The starting design is a 94-residue minibinder that lays its fourth helix against a DUF2202 domain-containing protein from Cytophagaceae, with its third helix reaching over a neighbouring target loop.

Target sequence: MKKVLSFVAVLVFLSSCEKGGPLGDDQGNSSQSLSAIQATVSSLPVEPLDSAEKQRVLFIREEEKLAYDVYQAMFDKYGVKIFQNIPNSELSHMEAMLTIITKYQLVDPMDKNPRGVFANADLQSLYNALVSQGNGSILAAYQVGAKIEELDIFDLNKSIAVTNNQDVKLVYDFLNKGSRNHLRSFFKNLTNAGGTYTPVFITKAEFDAIVTTPTEKM

Starting binder sequence: MSLYEKFEELIEEFFDKRPDSFEERKEELKKKIKKFQDSSFEDAEKRLEGFRELLREFFDALSDEGIPVGFSPASQALFRMKFNDLFLEHLKKE

Predicted structure:
């Protein structure tokens, strides 16, 4: 299991010809951090997981799939590197959530669902709306990316504030940091293309604190 | 359509096919949005921030009361996105 994750990190290192993309879409950093997170989760105690936390874990598992699936759809349409590179980080986020799901013997809501298919009906509706918005233009696609990462940050902040389990909090913190970096990358691509973005979910002050500071080390 | 009429239409859509017990909450949201819009003199950015805070407080109150059976985080997110987009589109028209 650890050797598979190490192989992913090596592949990112070998893709030198694709470094023309934005700074914050370095999927290799997230892949390396995944195996460290999984090792730490394995070493942490199994603590009681209440039903509310179970529901948050299952929801966030599919929310990461939402990001992954939308970005793949945008890559199919526009072919720009950010929509190829950031989905690799979303795979790491999905795997981190699966690590919690497996540790606590929960039923994985993703199961083997294909792209664009969600067990949660509201996530299904959100996916459909976001793809529709992003299909409008490359600027709209960058804005969709920023909206998704902003939403992830908003939901993770709320979950972190109420989580009582060490391993769950560790994974949420890992995802949240990754989402802040992804937001930085989408915002940079958007502004480089001449577009603008106004926060939908988090405060303007919180948004500014993220996008005006450097990429965080995972 | 006026900005408020667009907001009202979105609110009706969001609450469509909900149990009758949500009717009071729907009307409450309409009244709060109209009151804020009618009384606001802040610049466009501060007005948008005010709407975001109003919506966040509204949905947090529903969640705290255990009412959001049928109001997942994703459905609330979709509503807030559409609301924000309507406001921004309105600003472009001046």
């Amino acid at each position: 299991m650890k050797k598979v994750l190490s192989f992913v990190a090596v592949l990112v290192f070998l893709s030198s010809c694709e470094k023309g993309g934005p700074l914050g879409d370095d999927q290799g950093n997230s892949s390396q951090s995944l195996s460290a997170i999984q090792a730490t989760v394995s070493s942490l105690p199994v603590e009681p997981l209440d039903s509310a936390e179970k529901q948050r874990v299952l929801f966030i598992r599919e929310e990461e799939k939402l990001a992954y699936d939308v970005y793949q759809a945008m890559f199919d349409k526009y072919g720009v590197k950010i929509f190829q590179n950031i989905p690799n980080s979303e795979l790491s986020h999905m795997e981190a959530m699966l690590t919690i799901i497996t540790k606590y013997q929960l039923v994985d809501p993703m199961d083997k669902n294909p792209r664009g298919v969600f067990a949660n009906a509201d996530l299904q509706s959100l996916y459909n709306a976001l793809v529709s918005q992003g299909n409008g233009s490359i600027l709209a696609a960058y804005q969709v990316g920023a909206k998704i990462e902003e939403l992830d940050i908003f939901d993770l902040n709320k979950s972190i504030a109420v989580t009582n389990n060490q391993d769950v909090k560790l994974v949420y913190d890992f995802l949240n940091k990754g989402s802040r970096n992804h937001l930085r990358s989408f915002f940079k691509n958007l502004t480089n293309a001449g577009g603008t973005y106004t926060p939908v979910f988090i405060t303007k002050a919180e948004f500014d604190a993220i996008v005006t500071t450097p990429t965080e080390k995972m | 359509m006026s900005l408020y009429e667009k907001f009202e239409e979105l609110i009706e859509e969001f609450f469509d096919k909900r149990p009758d017990s949500f009717e009071e909450r729907k009307e409450e949201l309409k009244k709060k949005i109209k009151k804020f819009q009618d009384s606001s003199f802040e610049d466009a950015e501060k007005r948008l921030e005010g709407f975001r805070e109003l919506l966040r407080e509204f949905f947090d109150a529903l969640s705290d009361e255990g009412i959001p059976v049928g109001f997942s985080p994703a459905s609330q997110a979709l509503f807030r996105m559409k609301f924000n987009d309507l406001f921004l589109e309105h600003l472009k028209k001046e």

The binder's P73, A74, A77, L78 and M81 cover a greasy surface formed by the target's F59, L123, L126, L130, L151 and F201. Its L48, R52, R80 and N84 line the target's T198–F201 loop, while its D60 and D85 pair with the target's K158 and K147. Nothing here is measured: the structures are computed, and so is the effect of every change. Each candidate is made from the best design so far, the incumbent, and compared with it.

We begin with R52L/P73K. The binder's R52 hydrogen-bonds to the backbone of the target's P199 and lies against V200, and P73 rests on the target's F59. The predicted hold becomes far looser. The binder no longer settles into a reliable position, so there are no contacts to interpret.

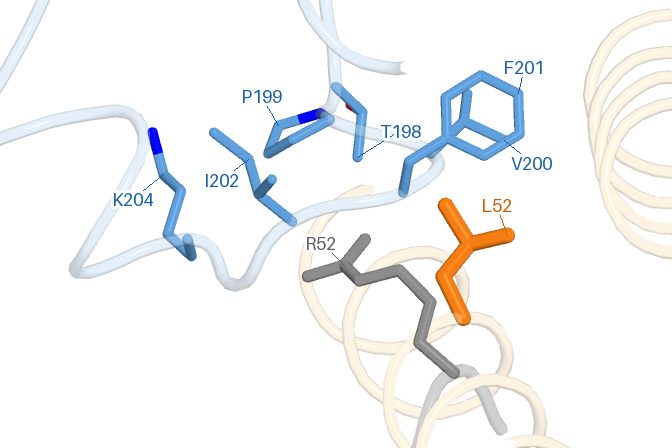
R52L beside the target's T198–I202 and K204, with the old side chain gray, the new one orange and target residues blue. Only one of the repeated predictions is pictured each time, with dashes for its possible hydrogen bonds; the text follows the consensus of the predictions, so the two can differ.

R52L by itself replaces the same loop-binding arginine. Predicted binding is about unchanged. Leucine gives up the hydrogen bond but still covers the target's V200. The previous collapse therefore seems to need P73K, perhaps because a charged lysine suits the target's F59 poorly.

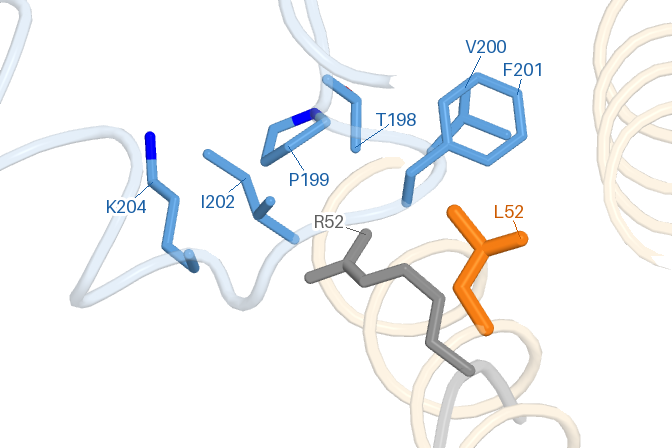
R52L beside the target's P199, V200 and F201.

E45R/L78F alters a glutamate that grazes the target's K204 and a leucine seated on its L126. Computed binding drops sharply. No dependable complex emerges; charge repulsion and crowding are both possible, but untested.

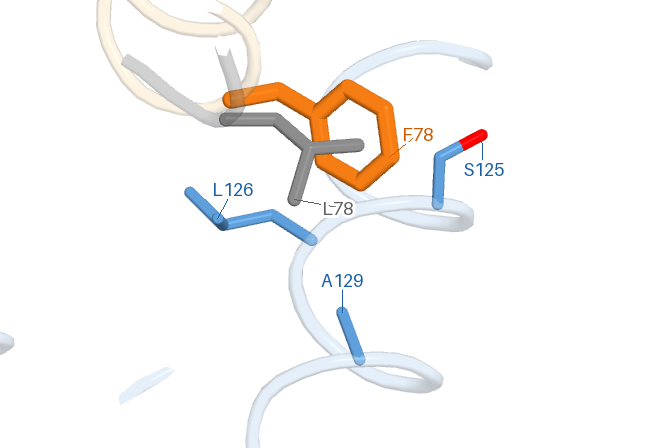
L78F with the target's S125, L126 and A129.

S63E/S75G changes a serine with no lasting target contact and another lying against the target's D122. The candidate is predicted to bind more strongly and becomes the incumbent. E63 forms a salt bridge with the target's K158, while G75 only brushes D122. Either the charge pair or the extra room could be responsible.

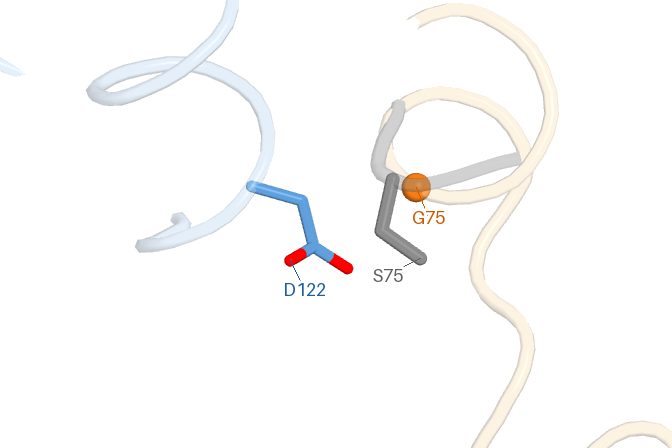
S75G next to the target's D122.

R80M/M81N/D85Y reworks the fourth helix. R80 leans on the target's F201, M81 spans its L126, L130, Q133 and K147, and D85 engages Q133 and K147. Modelled binding improves, and these substitutions are carried forward too. M80 covers the target's V200 and F201, N81 hydrogen-bonds to K147 while still touching L126, and Y85 lies on Q133. Elsewhere, the binder's R18 now pairs with the target's D122. Plausibly asparagine takes over the lysine as methionine takes the greasy loop, though the credit cannot be divided.

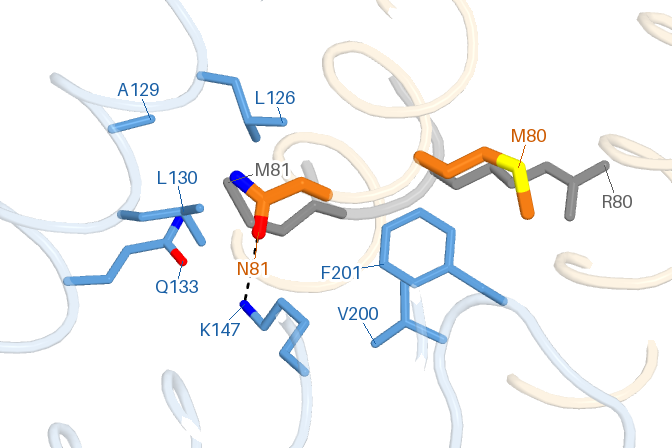
M81N and R80M among the target's L126, K147, V200 and F201.

P73W replaces the proline resting on the target's F59. The predicted grip tightens, giving a new incumbent. Tryptophan keeps F59 and spreads across the target's R56, D155, K158 and S159. The binder's D60 and E63 lose their salt bridges, so the broad ring, which can bury both aromatic surface and the stems of long charged residues, appears to be worth more.

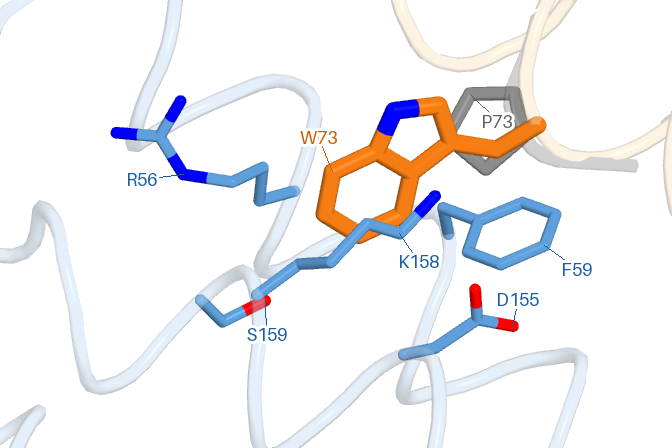
P73W against the target's R56, F59, D155, K158 and S159.

In I67V/N81M/H90Y, only N81 has steady target contacts, with L126 and K147. Predicted binding deteriorates badly. Methionine reaches the target's L126, L130 and F201 but abandons K147, while V67 and Y90 stay out of contact. The lost hydrogen bond is the natural suspect.

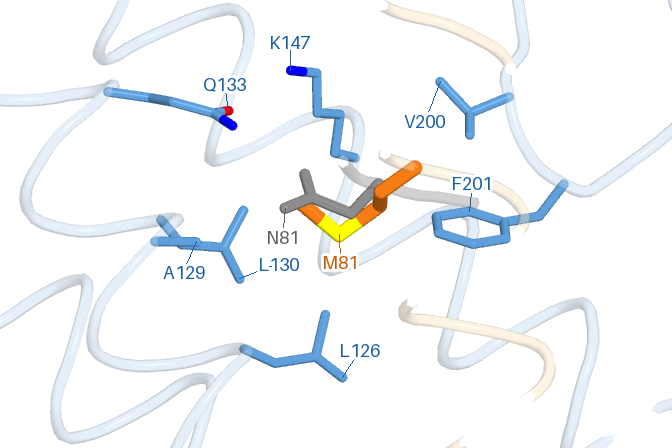
N81M with the target's L126, L130, K147 and F201.

R18H/M80Q alters the arginine paired with the target's D122 and the methionine on its V200 and F201. Computed binding falls steeply. H18 hydrogen-bonds to D122, and Q80 bonds to the V200 backbone while still touching F201. These bonds may be poor exchanges for a charge pair and hydrophobic cover.

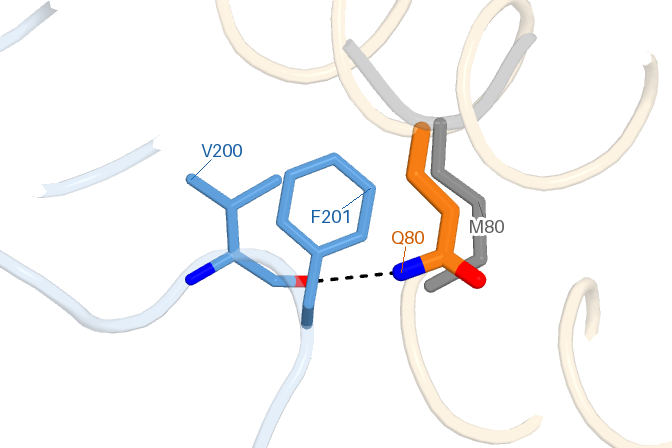
M80Q beside the target's V200 and F201.

R18H/N81M/L86E changes the partners of the target's D122 and K147, plus a leucine outside the interface. It is predicted to be much weaker. H18 and E86 make no sustained target contact, and M81 again leaves K147. Losing both polar links could explain it, though E86 might also disturb the binder's fold.

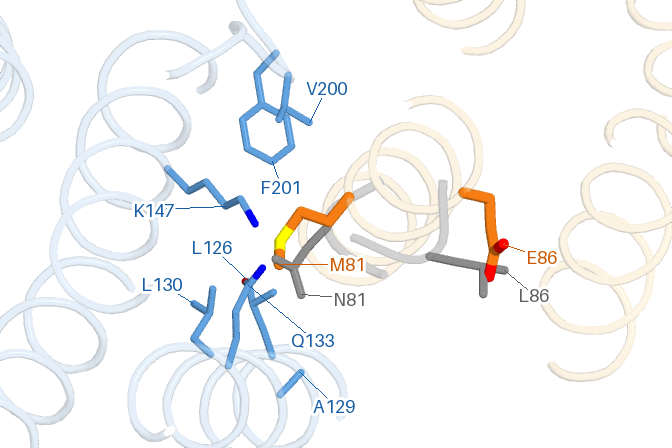
N81M and L86E, shown with the target's L126, L130, K147 and F201.

Next is R52V/W73F/L86E. By now R52 runs along the target's V200–T203 and bonds to the backbone of P199 and I202; W73 covers the patch around the target's F59, and L86 makes no target contact. Modelled binding is heavily impaired. V52 keeps only V200, and F73 no longer reaches the target's R56 or S159. Both shorter side chains cover less, which probably contributes.

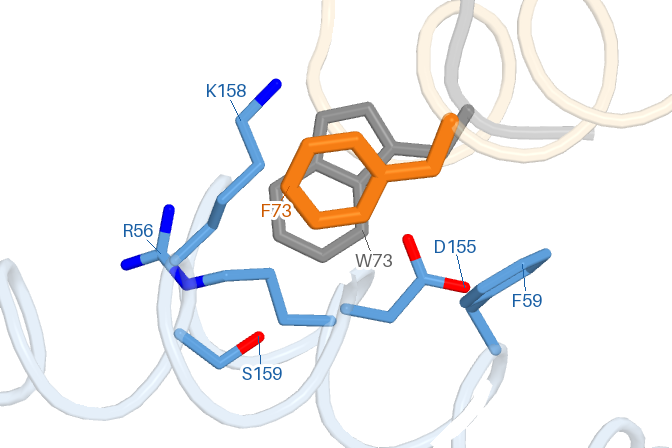
W73F with the target's R56, F59, D155, K158 and S159.

N81M alone replaces the asparagine touching the target's L126 and K147. The predicted hold is far looser. Methionine contacts L126 and L130 but not K147. This substitution is enough to account for both earlier losses containing it, and suggests that, with D85 gone, the target's lysine needs a polar partner here.

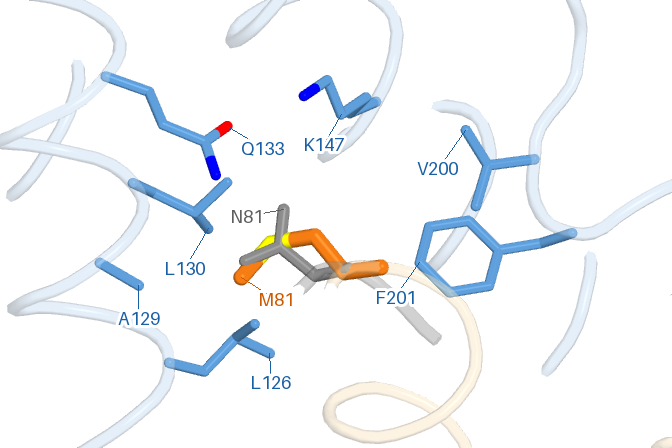
N81M near the target's L126, L130 and K147.

R18Y/L48F/E49Q changes the partner of the target's D122, a leucine on its T198 and a glutamate skimming its K204. Predicted binding stays about level, and the incumbent stands. F48 covers the target's T198 and V200, and Q49 hydrogen-bonds to T198 and the P199 backbone. Y18 lets go of D122, but the binder's K17 picks it up, so gains and losses may cancel.

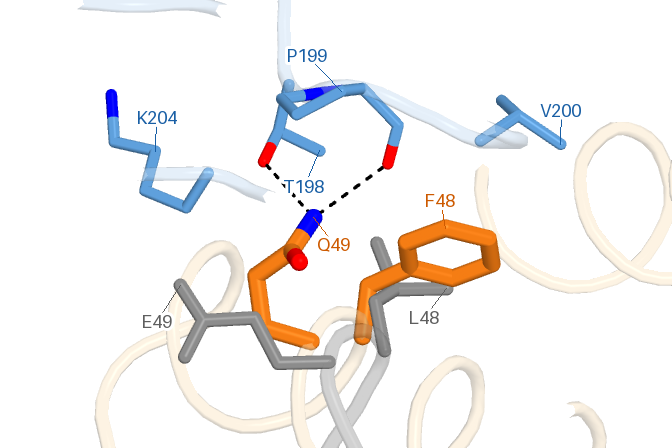
L48F and E49Q beside the target's T198, P199, V200 and K204.

E45R/R52E/Y85L alters a glutamate just reaching the target's T198 and K204, the loop-binding arginine, and the tyrosine on the target's Q133. Computed binding decreases greatly. R45 drifts out of contact, E52 touches only V200, and L85 retains Q133, while the binder's N81 loses close packing with K147. Glutamate cannot donate hydrogen bonds to backbone carbonyls, which may be part of the cost.

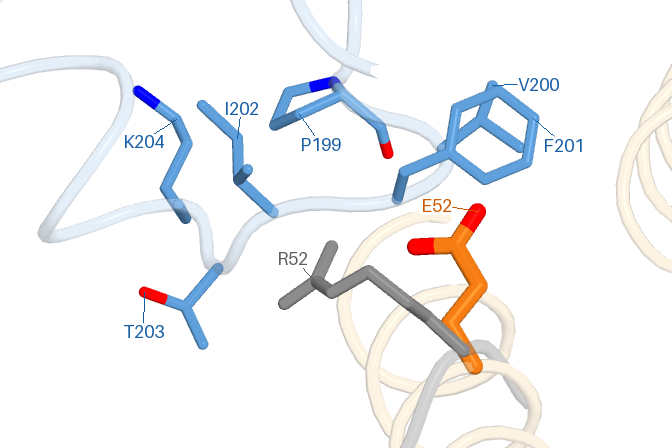
R52E along the target's P199–K204.

L10I/R18H changes a leucine away from the interface and the arginine bridged to the target's D122. The prediction is for much weaker binding. H18 keeps a hydrogen bond to D122, and I10 makes no target contact. Since an earlier candidate tolerates tyrosine at 18, the missing salt bridge is an incomplete explanation; altered packing within the binder may matter.

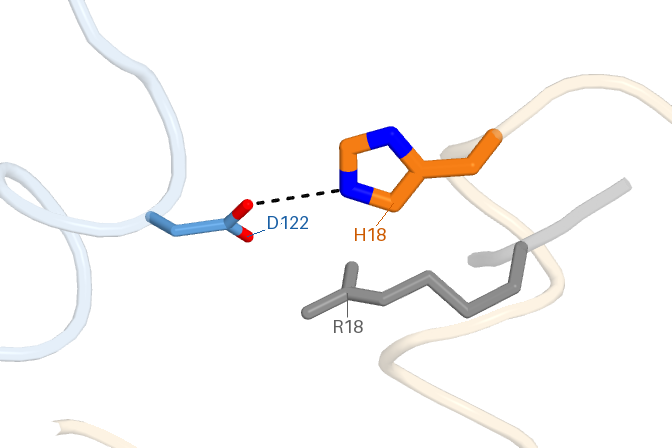
R18H facing the target's D122.

R52A/L78Y/M80K replaces the loop-binding arginine, the leucine on the target's D122, S125 and L126, and the methionine on its V200 and F201. Modelled binding suffers, though less severely. A52 keeps only V200, Y78 shifts off L126 to sit on S125 and A129, and K80 keeps only F201. Thinner cover of both the loop and L126 is a likely cause.

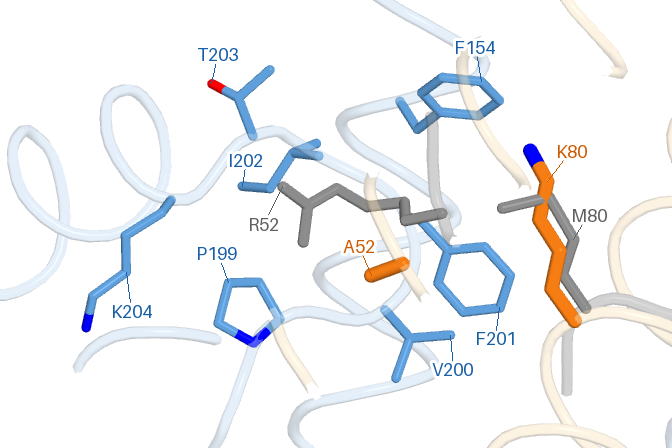
R52A and M80K with the target's F154 and P199–K204.

L48K/R52Y/A74V changes the leucine on the target's T198, the same arginine, and an alanine tucked against the target's F59 and D122. The predicted hold loosens greatly. K48 hydrogen-bonds to T198, Y52 lies on T198 and V200, and V74 adds the target's L123. The arginine's backbone bonds and the binder's R18 salt bridge disappear, but the contacts single out no culprit.

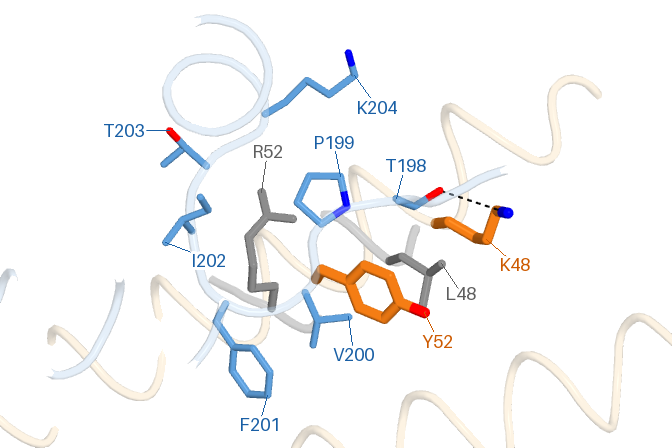
R52Y and L48K along the target's T198–K204.

I67V/N81M combines a change at a non-contacting loop residue with replacement of the asparagine bonded to the target's K147. Predicted binding deteriorates sharply. M81 sits on the target's L126 and L130 without engaging K147, much as it does alone, so V67 need not be blamed.

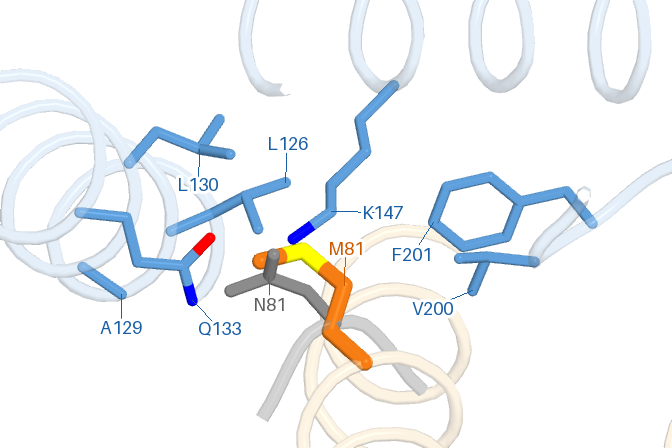
N81M among the target's L126, L130, Q133 and K147.

The best design overall is S63E/P73W/S75G/R80M/M81N/D85Y, predicted to bind far better than the start, with a confidently modelled interface.

Final binder sequence: MSLYEKFEELIEEFFDKRPDSFEERKEELKKKIKKFQDSSFEDAEKRLEGFRELLREFFDALEDEGIPVGFSWAGQALFMNKFNYLFLEHLKKE

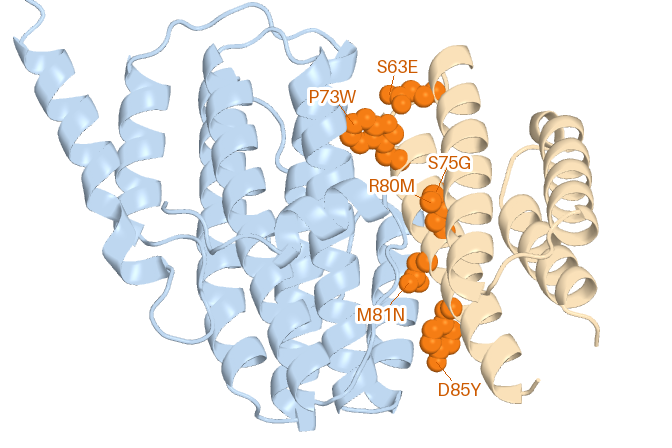
The final complex, with the target pale blue, the binder pale orange and side chains that differ from the start as orange spheres.

Against this target, the predictions favor a helix that combines broad packing with well-placed polar groups. The clearest preferences, each tested alone, are tryptophan over proline at binder position 73, covering the target's F59 and its charged surroundings, and asparagine over methionine at 81, bonding to the target's K147.

The others rest on combined substitutions. They favor hydrophobic methionine at 80 on the target's V200 and F201, leucine at 78 on its L126, and small alanine at 74 by its F59, with E63, G75 and Y85 retained. Arginine at 52 is dispensable at the start, but once it bonds more extensively to the target's loop backbone, every candidate replacing it is predicted to bind worse. A positive partner for the target's D122, from binder position 18 or 17, also looks useful. The predictions argue against lysine at 73, histidine at 18, aromatics at 78, polar replacements at 80, and above all trading the hydrogen bond at 81 for more hydrophobic contact.